# Side-chain replacements in a nanobody against an excisionase family protein

How does a binder grip a surface where hydrophobic side chains lie among charged ones? Covering the nonpolar groups is favorable, but stripping water from a nearby charge is costly unless a polar partner takes its place. A mostly helical site on an excisionase family DNA-binding protein from Micrococcaceae poses this problem.

Target sequence: MATPTLTPRDAARQAADLVQSARSLAIDGREIPLSDELKDGLRELLRHIAAGDEVDVVARPEYLSTQQAAEILRVSRPTLVKMLDEGLIRYERPGTHRRIPKQALEEYLVAEAQARKQALEDLAETFDSELPDEVVSTR

Starting nanobody (VHH) sequence: QLQLVESGGGLVQAGGSLRLSCTASGSAISMGWFRQGPGKEREFVAVIFYDGGVAYYVDSVKGRFTISRDNAKNTLYLQMNSLKSEDTAVYYCAARSPYDNGGTYWGKGTRVTVSS

Predicted complex (target, then binder):
Amino acid sequence: MATPTLTPRDAARQAADLVQSARSLAIDGREIPLSDELKDGLRELLRHIAAGDEVDVVARPEYLSTQQAAEILRVSRPTLVKMLDEGLIRYERPGTHRRIPKQALEEYLVAEAQARKQALEDLAETFDSELPDEVVSTR
Amino acid sequence: QLQLVESGGGLVQAGGSLRLSCTASGSAISMGWFRQGPGKEREFVAVIFYDGGVAYYVDSVKGRFTISRDNAKNTLYLQMNSLKSEDTAVYYCAARSPYDNGGTYWGKGTRVTVSS
């Protein structure tokens, strides 16, 4: 179907104005609430399109500090730094401070859960139902 | 790809001791030992996780075998005491990488023979 007579720039300008005061966005009749972050991102994109700017959308990974990553893993910061230095979790060091892509931490958590599941399965193949006490001694 | 090299196997009299080592080419989230005796399927022996505080053992070796790891050297150990003829097997080092969907890597094995 042909679009309305509005040019793409005019449509973008009109949408930017609507998003500014909106609480939700409807897509094919399905209403989705607009968080401040989503609203700000949409307005910025639409402003550039309306101005006739050439726009590239670039995703950057979310990063964690060593303290933040340690809190998620429930280990001390020195233990987390040791894990990074030993290559268990990939990280970057663009200056003097390490930073951890959030995805890298998530990949580690999935791998650890799978390894623990496998260990319990290996043990169960040898014995009927004995479960090890794996939590108490490491914290 | 993670590479594992075992050492320390040999011939020992019943009641004796051996210490196996396994050096890994990189860090592993867990490392462990399996063994395959003559005419038997490979069986689980012990596993230890990175933090070193949690280890699981098959009941037949509890109290006799101690698993440990030196994370700085990427080296896994198995101290085997009070050895029995039933412990005769090829012992395989195994490790799980955080990067390969939890895939397991295996060494080539080291032979332990316990004579009576």

All structures and outcomes here are computed rather than measured, so each statement about binding is a prediction. Numbering runs sequentially along each chain and follows no antibody scheme. Each round alters the parent sequence, meaning the best design so far, and is compared with it.

Round 1. The binder receives asparagine in place of Val54, which only grazes target Arg116. The replacement appears to have no appreciable effect on predicted binding, and the parent sequence stays. Asn54 rests against Arg116, while binder Tyr56 loses its contact with target Ala119, so the gain and loss may cancel.

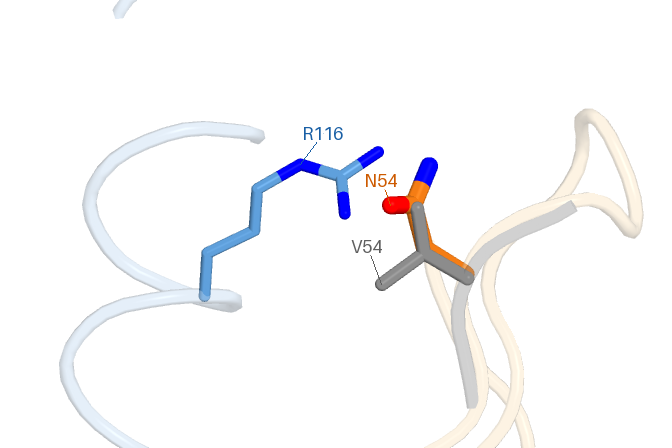
Asparagine (orange) in place of binder Val54 (gray) is shown by target Arg116 (blue), with the old binder laid onto the new pose. Here and below, any dashes link polar atoms that lie close in one sampled model; the text counts only contacts that most of the models share.

Round 2. Arginine goes in place of binder Tyr50, which lies against target Met83 and Leu88. When it is introduced, the modelled complex is about as tight as before, and the parent sequence is unchanged. The pose shifts, and Arg50 keeps those contacts while forming a salt bridge with target Glu86. The attraction may only just repay the cost of partly dehydrating the charges.

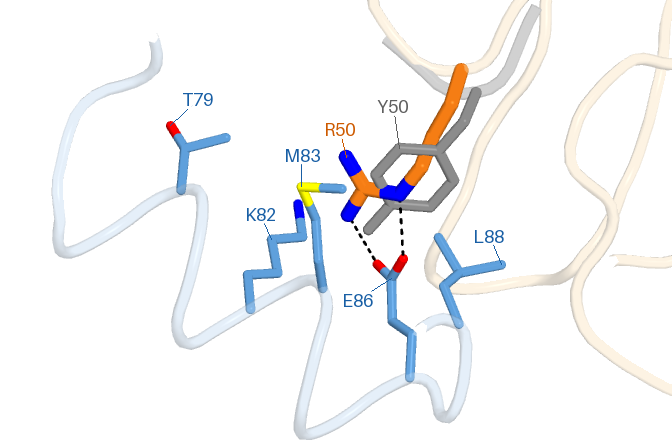
Arginine in place of binder Tyr50 is shown with target Met83, Glu86 and Leu88.

Round 3. Leucine is tried in place of binder Asp51, which has only a glancing contact with target Arg116. Here is the call: predicted binding is up, and Leu51 enters the parent sequence. The binder settles into a shifted pose, with the leucine against target Met83 and Glu112. Leucine probably suits the methionine and the nonpolar stem of the glutamate, whose charge could repel an aspartate.

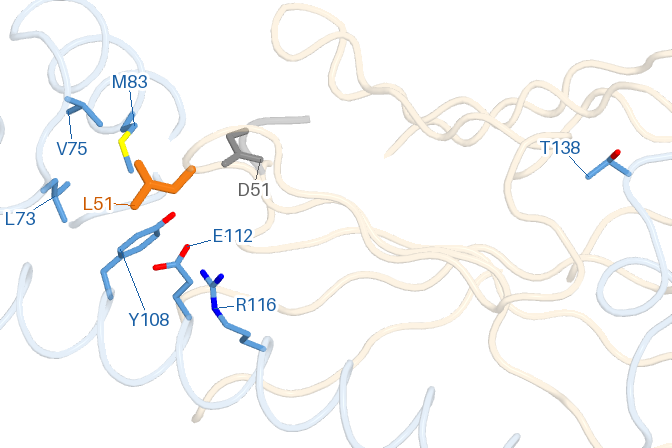
Leucine in place of binder Asp51 is shown with target Met83, Tyr108, Glu112 and Arg116.

Round 4. Arginine again goes in place of binder Tyr50, which now touches target Met83, Glu86 and Leu88 and hydrogen bonds to Glu86. It would seem that this leaves predicted affinity far higher, and Arg50 is carried forward. It forms a salt bridge with Glu86 and lies along Leu88. The same bridge brings no net gain in round 2, so its presence is not the whole explanation. Leu51 may set a pose in which arginine fits more profitably, a reminder that a neutral replacement can matter once its neighbor changes.

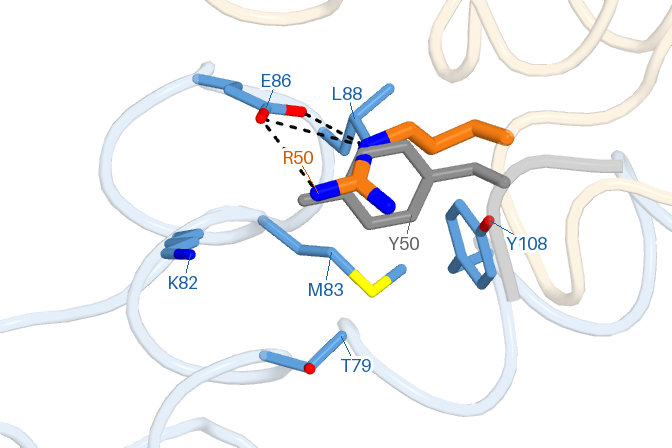
Arginine in place of binder Tyr50 is shown with target Lys82, Met83, Glu86 and Leu88.

Round 5. The binder takes tyrosine in place of Ser27 and isoleucine in place of Tyr56. The serine touches target Glu86 and Leu88, and Tyr56 touches target Leu120 and Leu123. This variant's computed affinity decreases sharply, and it is set aside. No reliable pose emerges. A ring might crowd position 27, or isoleucine might fall short at position 56, but the two effects cannot be separated.

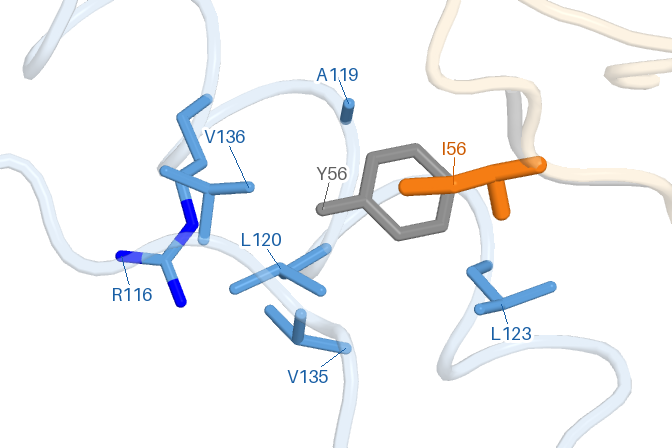
Isoleucine in place of binder Tyr56 is laid onto the earlier pose, near target Leu120 and Leu123.

Round 6. Methionine goes in place of binder Ile29, which sits against Tyr108, Ala111 and Glu112 on a target helix. It appears to impair predicted binding severely, so Ile29 stays. The variant's placement is too uncertain to assign contacts. Both residues are hydrophobic, which suggests that shape matters: compact, branched isoleucine may fit where a longer, more flexible chain does not.

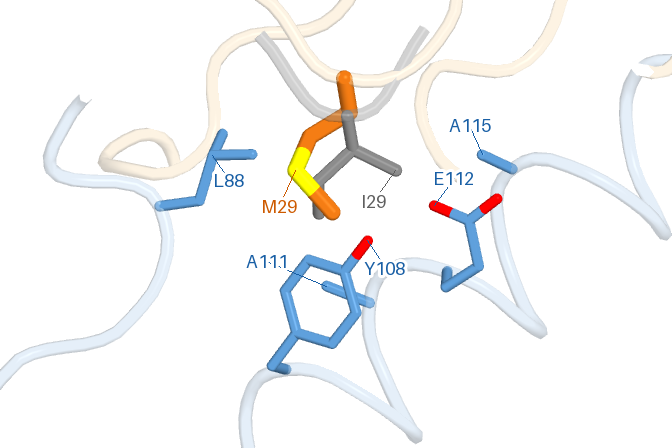
Methionine in place of binder Ile29 is shown with target Tyr108, Ala111 and Glu112.

Round 7. The binder gets tyrosine in place of Arg50 and leucine in place of Asn101. The arginine pairs with target Glu86 and touches Leu88, while the asparagine brushes target Gln114. When both replacements are introduced, the modelled complex is much weaker, and neither is kept. Tyr50 meets target Thr79, Met83 and Leu88, and Leu101 finds no lasting partner. Binder Leu51 gains contact with target Tyr108, and binder Asn71 gains a backbone hydrogen bond to target Lys82. Given round 4, losing arginine and its salt bridge could explain the drop, leaving the effect of Leu101 unclear.

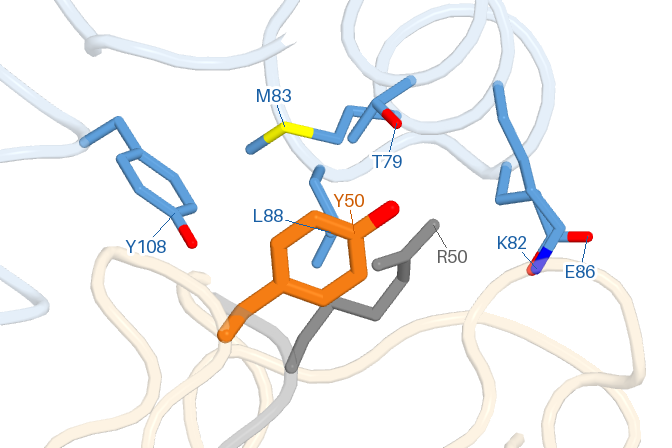
Tyrosine in place of binder Arg50 is shown with target Thr79, Met83, Glu86 and Leu88.

Round 8. Glycine in place of binder Ile29 comes with glutamine in place of binder Pro98. The isoleucine covers target Tyr108, Ala111 and Glu112, and the proline leans on target Leu88. The call is that predicted binding is far down, and the parent sequence stands. There is no dependable structure to inspect. Glycine removes a packing side chain, and both replacements could loosen their loops, but neither can be blamed alone.

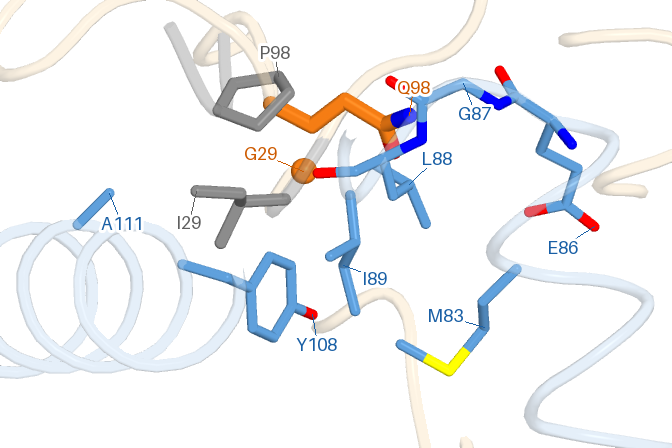
Glycine in place of binder Ile29 and glutamine in place of Pro98 are laid onto the earlier pose, near target Leu88, Tyr108 and Ala111.

Round 9. Lysine goes in place of binder Phe49, whose ring spans target Glu112, Ala115, Arg116 and Ala119. It would seem that this leaves expected affinity far lower, and Phe49 is retained. The variant adopts no clear pose. The small alanines probably offer a flat, nonpolar seat for a ring, where lysine would bury a positive charge close to Arg116.

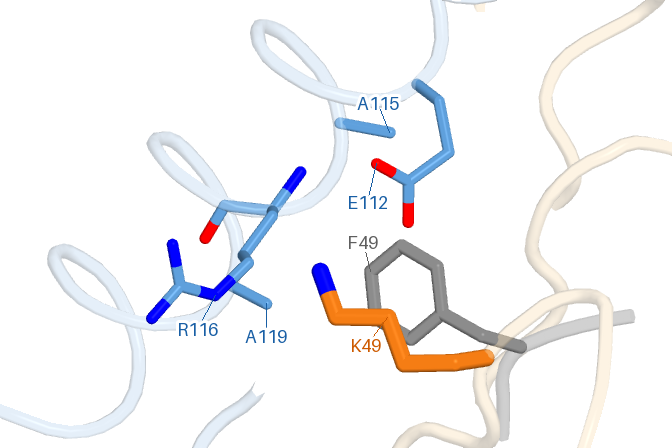
Lysine in place of binder Phe49 is laid onto the earlier pose, near target Glu112, Ala115, Arg116 and Ala119.

Round 10. Tyrosine is tried in place of binder Phe49, facing the same stretch of target helix. The variant's predicted affinity decreases steeply, and the parent sequence is unchanged. Its contacts cannot be established. Tyrosine adds only a hydroxyl, so the likely difficulty is that this group lacks either room or a hydrogen-bonding partner. As with lysine, a polar tip seems unwelcome.

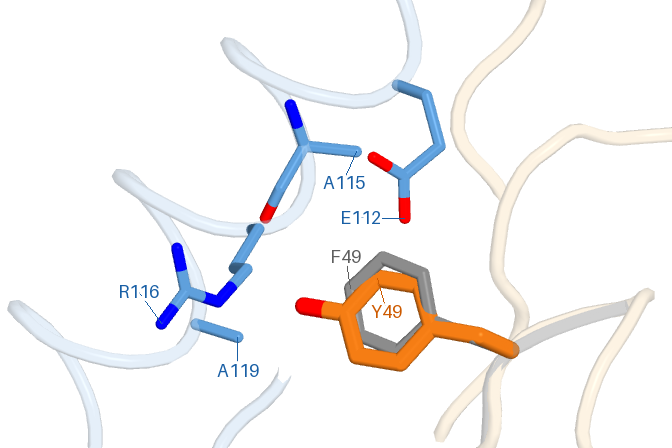
Tyrosine in place of binder Phe49 is laid onto the earlier pose, near target Glu112, Ala115, Arg116 and Ala119.

Round 11. The binder receives proline in place of Asn101, which skims target Gln114, and lysine in place of Gly103, which has no consistent target contact. The pair appears to improve predicted binding, and both join the parent sequence. Pro101 rests on target Ala111, while Lys103 has no regular partner. New hydrogen bonds reach the target backbone, from binder Ser27 to Glu86 and from binder Tyr99 to Leu88 and Ile89. A stiffer binder loop may be responsible, but adding proline and removing glycine could each do that, so the credit stays with the pair.

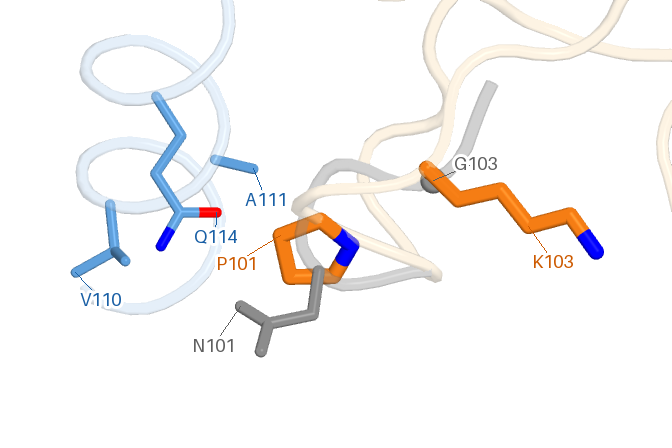
Proline in place of binder Asn101 and lysine in place of Gly103 are shown with target Val110, Ala111 and Gln114.

Round 12. Serine goes in place of binder Leu51, which contacts target Met83 and Glu112. When it is introduced, the modelled complex is weaker, so Leu51 stays. Ser51 only grazes target Leu73, Val75, Met83, Tyr108 and Glu112. Binder Arg50 picks up contact with Met83, but binder Gly102 loses a backbone hydrogen bond to target Gln114. Like aspartate, serine is probably too small and polar for this largely hydrophobic patch.

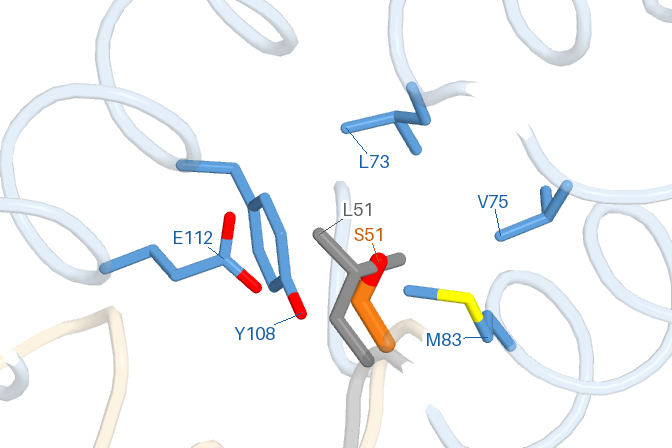
Serine in place of binder Leu51 is shown with target Leu73, Val75, Met83, Tyr108 and Glu112.

Round 13. The binder takes serine in place of Ala28 and histidine in place of Arg96. The alanine scarcely reaches target Leu88, while the arginine lies along target Ala115 and Gln118. Here the call is that computed binding is down by a wide margin, and both are dropped. No trustworthy pose is available. Histidine may lack arginine's reach, though a cost from Ser28 cannot be excluded.

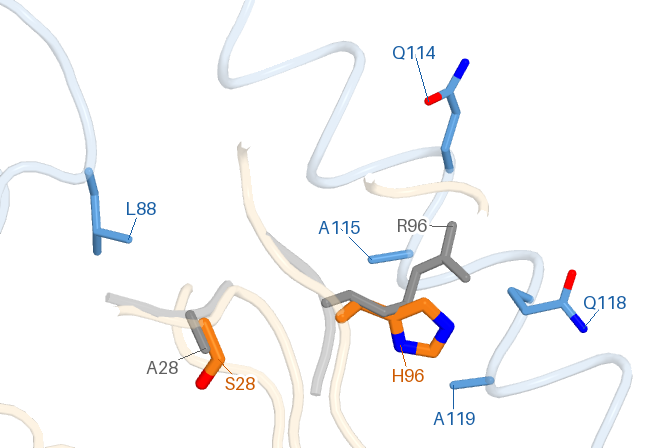
Histidine in place of binder Arg96 and serine in place of Ala28 are shown with target Leu88, Ala115 and Gln118.

Round 14. Histidine goes in place of binder Ile29, still seated on target Tyr108, Ala111 and Glu112. It appears to impair predicted binding greatly, and the parent sequence holds. The bound arrangement is unresolved. A flat, polar ring presumably matches this surface poorly, in keeping with the preference for isoleucine's shape suggested by round 6.

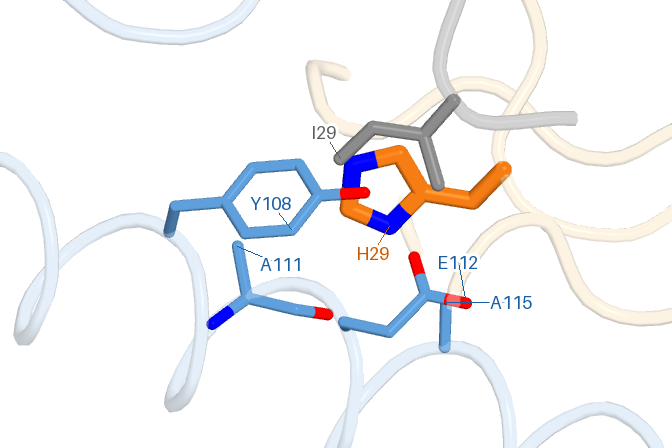
Histidine in place of binder Ile29 is shown with target Tyr108, Ala111, Glu112 and Ala115.

Round 15. Tyrosine is tried in place of binder Arg96, which touches target Ala115 and Gln118. The variant's expected affinity decreases drastically, and Arg96 remains. The variant cannot be placed with confidence. Arg96 shows no salt bridge to the target, so its value may lie in a long, pliable chain that a rigid ring, whether tyrosine or histidine, cannot imitate.

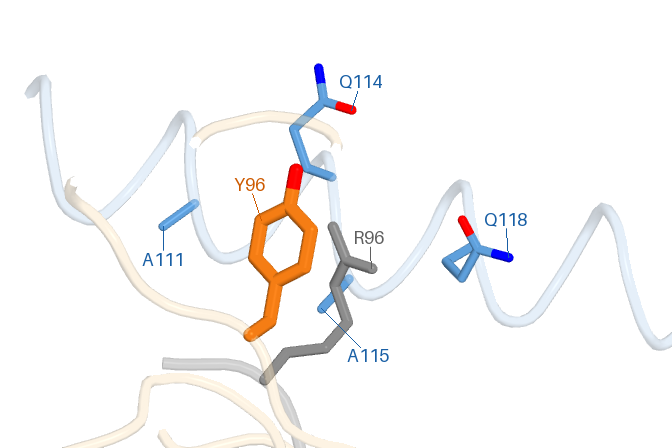
Tyrosine in place of binder Arg96 is shown with target Ala111, Gln114, Ala115 and Gln118.

Round 16. Tyrosine in place of binder Phe49 comes with arginine in place of binder Tyr56. Phe49 now covers target Ala115, Arg116 and Ala119, and Tyr56 hydrogen bonds to Arg116. It would seem that the pair leaves predicted affinity far lower, and neither is adopted. No well-defined complex results. Tyr49 is damaging alone in round 10 and may suffice here. Arg56 might also repel target Arg116, but it is not tested separately.

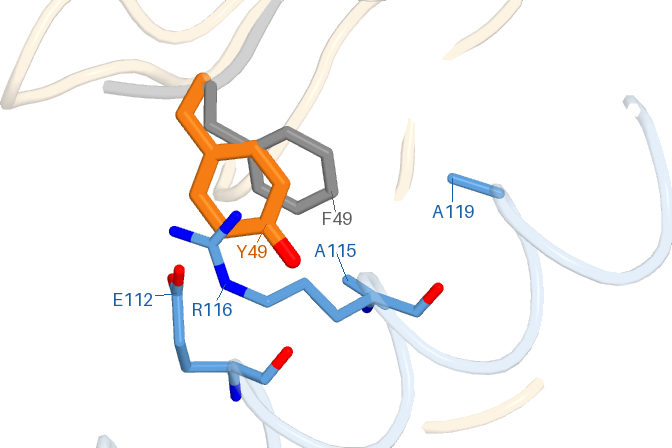
Tyrosine in place of binder Phe49 is laid onto the earlier pose, near target Ala115, Arg116 and Ala119.

The best design overall comes from round 11 and carries Arg50, Leu51, Pro101 and Lys103. Its predicted binding is far better than that of the starting nanobody, and its interface is modelled with confidence.

Final sequence: QLQLVESGGGLVQAGGSLRLSCTASGSAISMGWFRQGPGKEREFVAVIFRLGGVAYYVDSVKGRFTISRDNAKNTLYLQMNSLKSEDTAVYYCAARSPYDPGKTYWGKGTRVTVSS

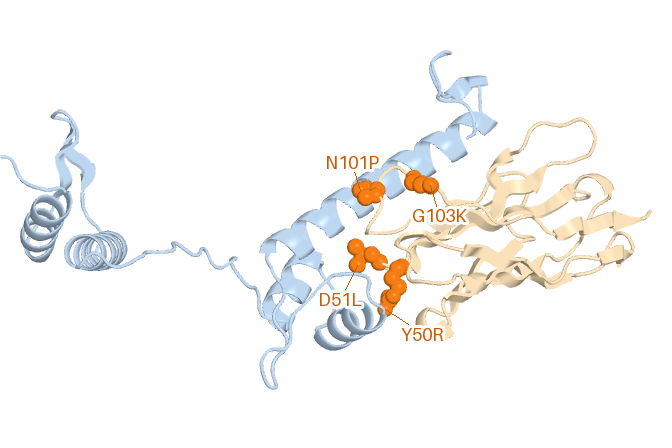
The whole final complex is shown with the target pale blue, the binder pale orange and the side chains that differ from the start as orange spheres.

Against this target, the predictions favor closely fitted nonpolar side chains on the helices. Binder position 29 calls for branched isoleucine against target Tyr108, Ala111 and Glu112, and position 49 for phenylalanine over target Ala115, Arg116 and Ala119. Position 51 is best served by leucine against target Met83 and Glu112. With that leucine present, arginine is favored at binder position 50, where it pairs with target Glu86. Binder Arg96 is worth keeping along target Ala115 and Gln118, and Pro101 and Lys103 are favored together, accompanied by hydrogen bonds from binder Ser27 and Tyr99 to the target backbone.

In the binder, the predictions disfavor polar or charged groups at position 49, small polar residues at 51, methionine or histidine at 29, and tyrosine at 96. Even replacements that look conservative can be costly here, so a side chain needs to match the target's shape as well as its chemistry.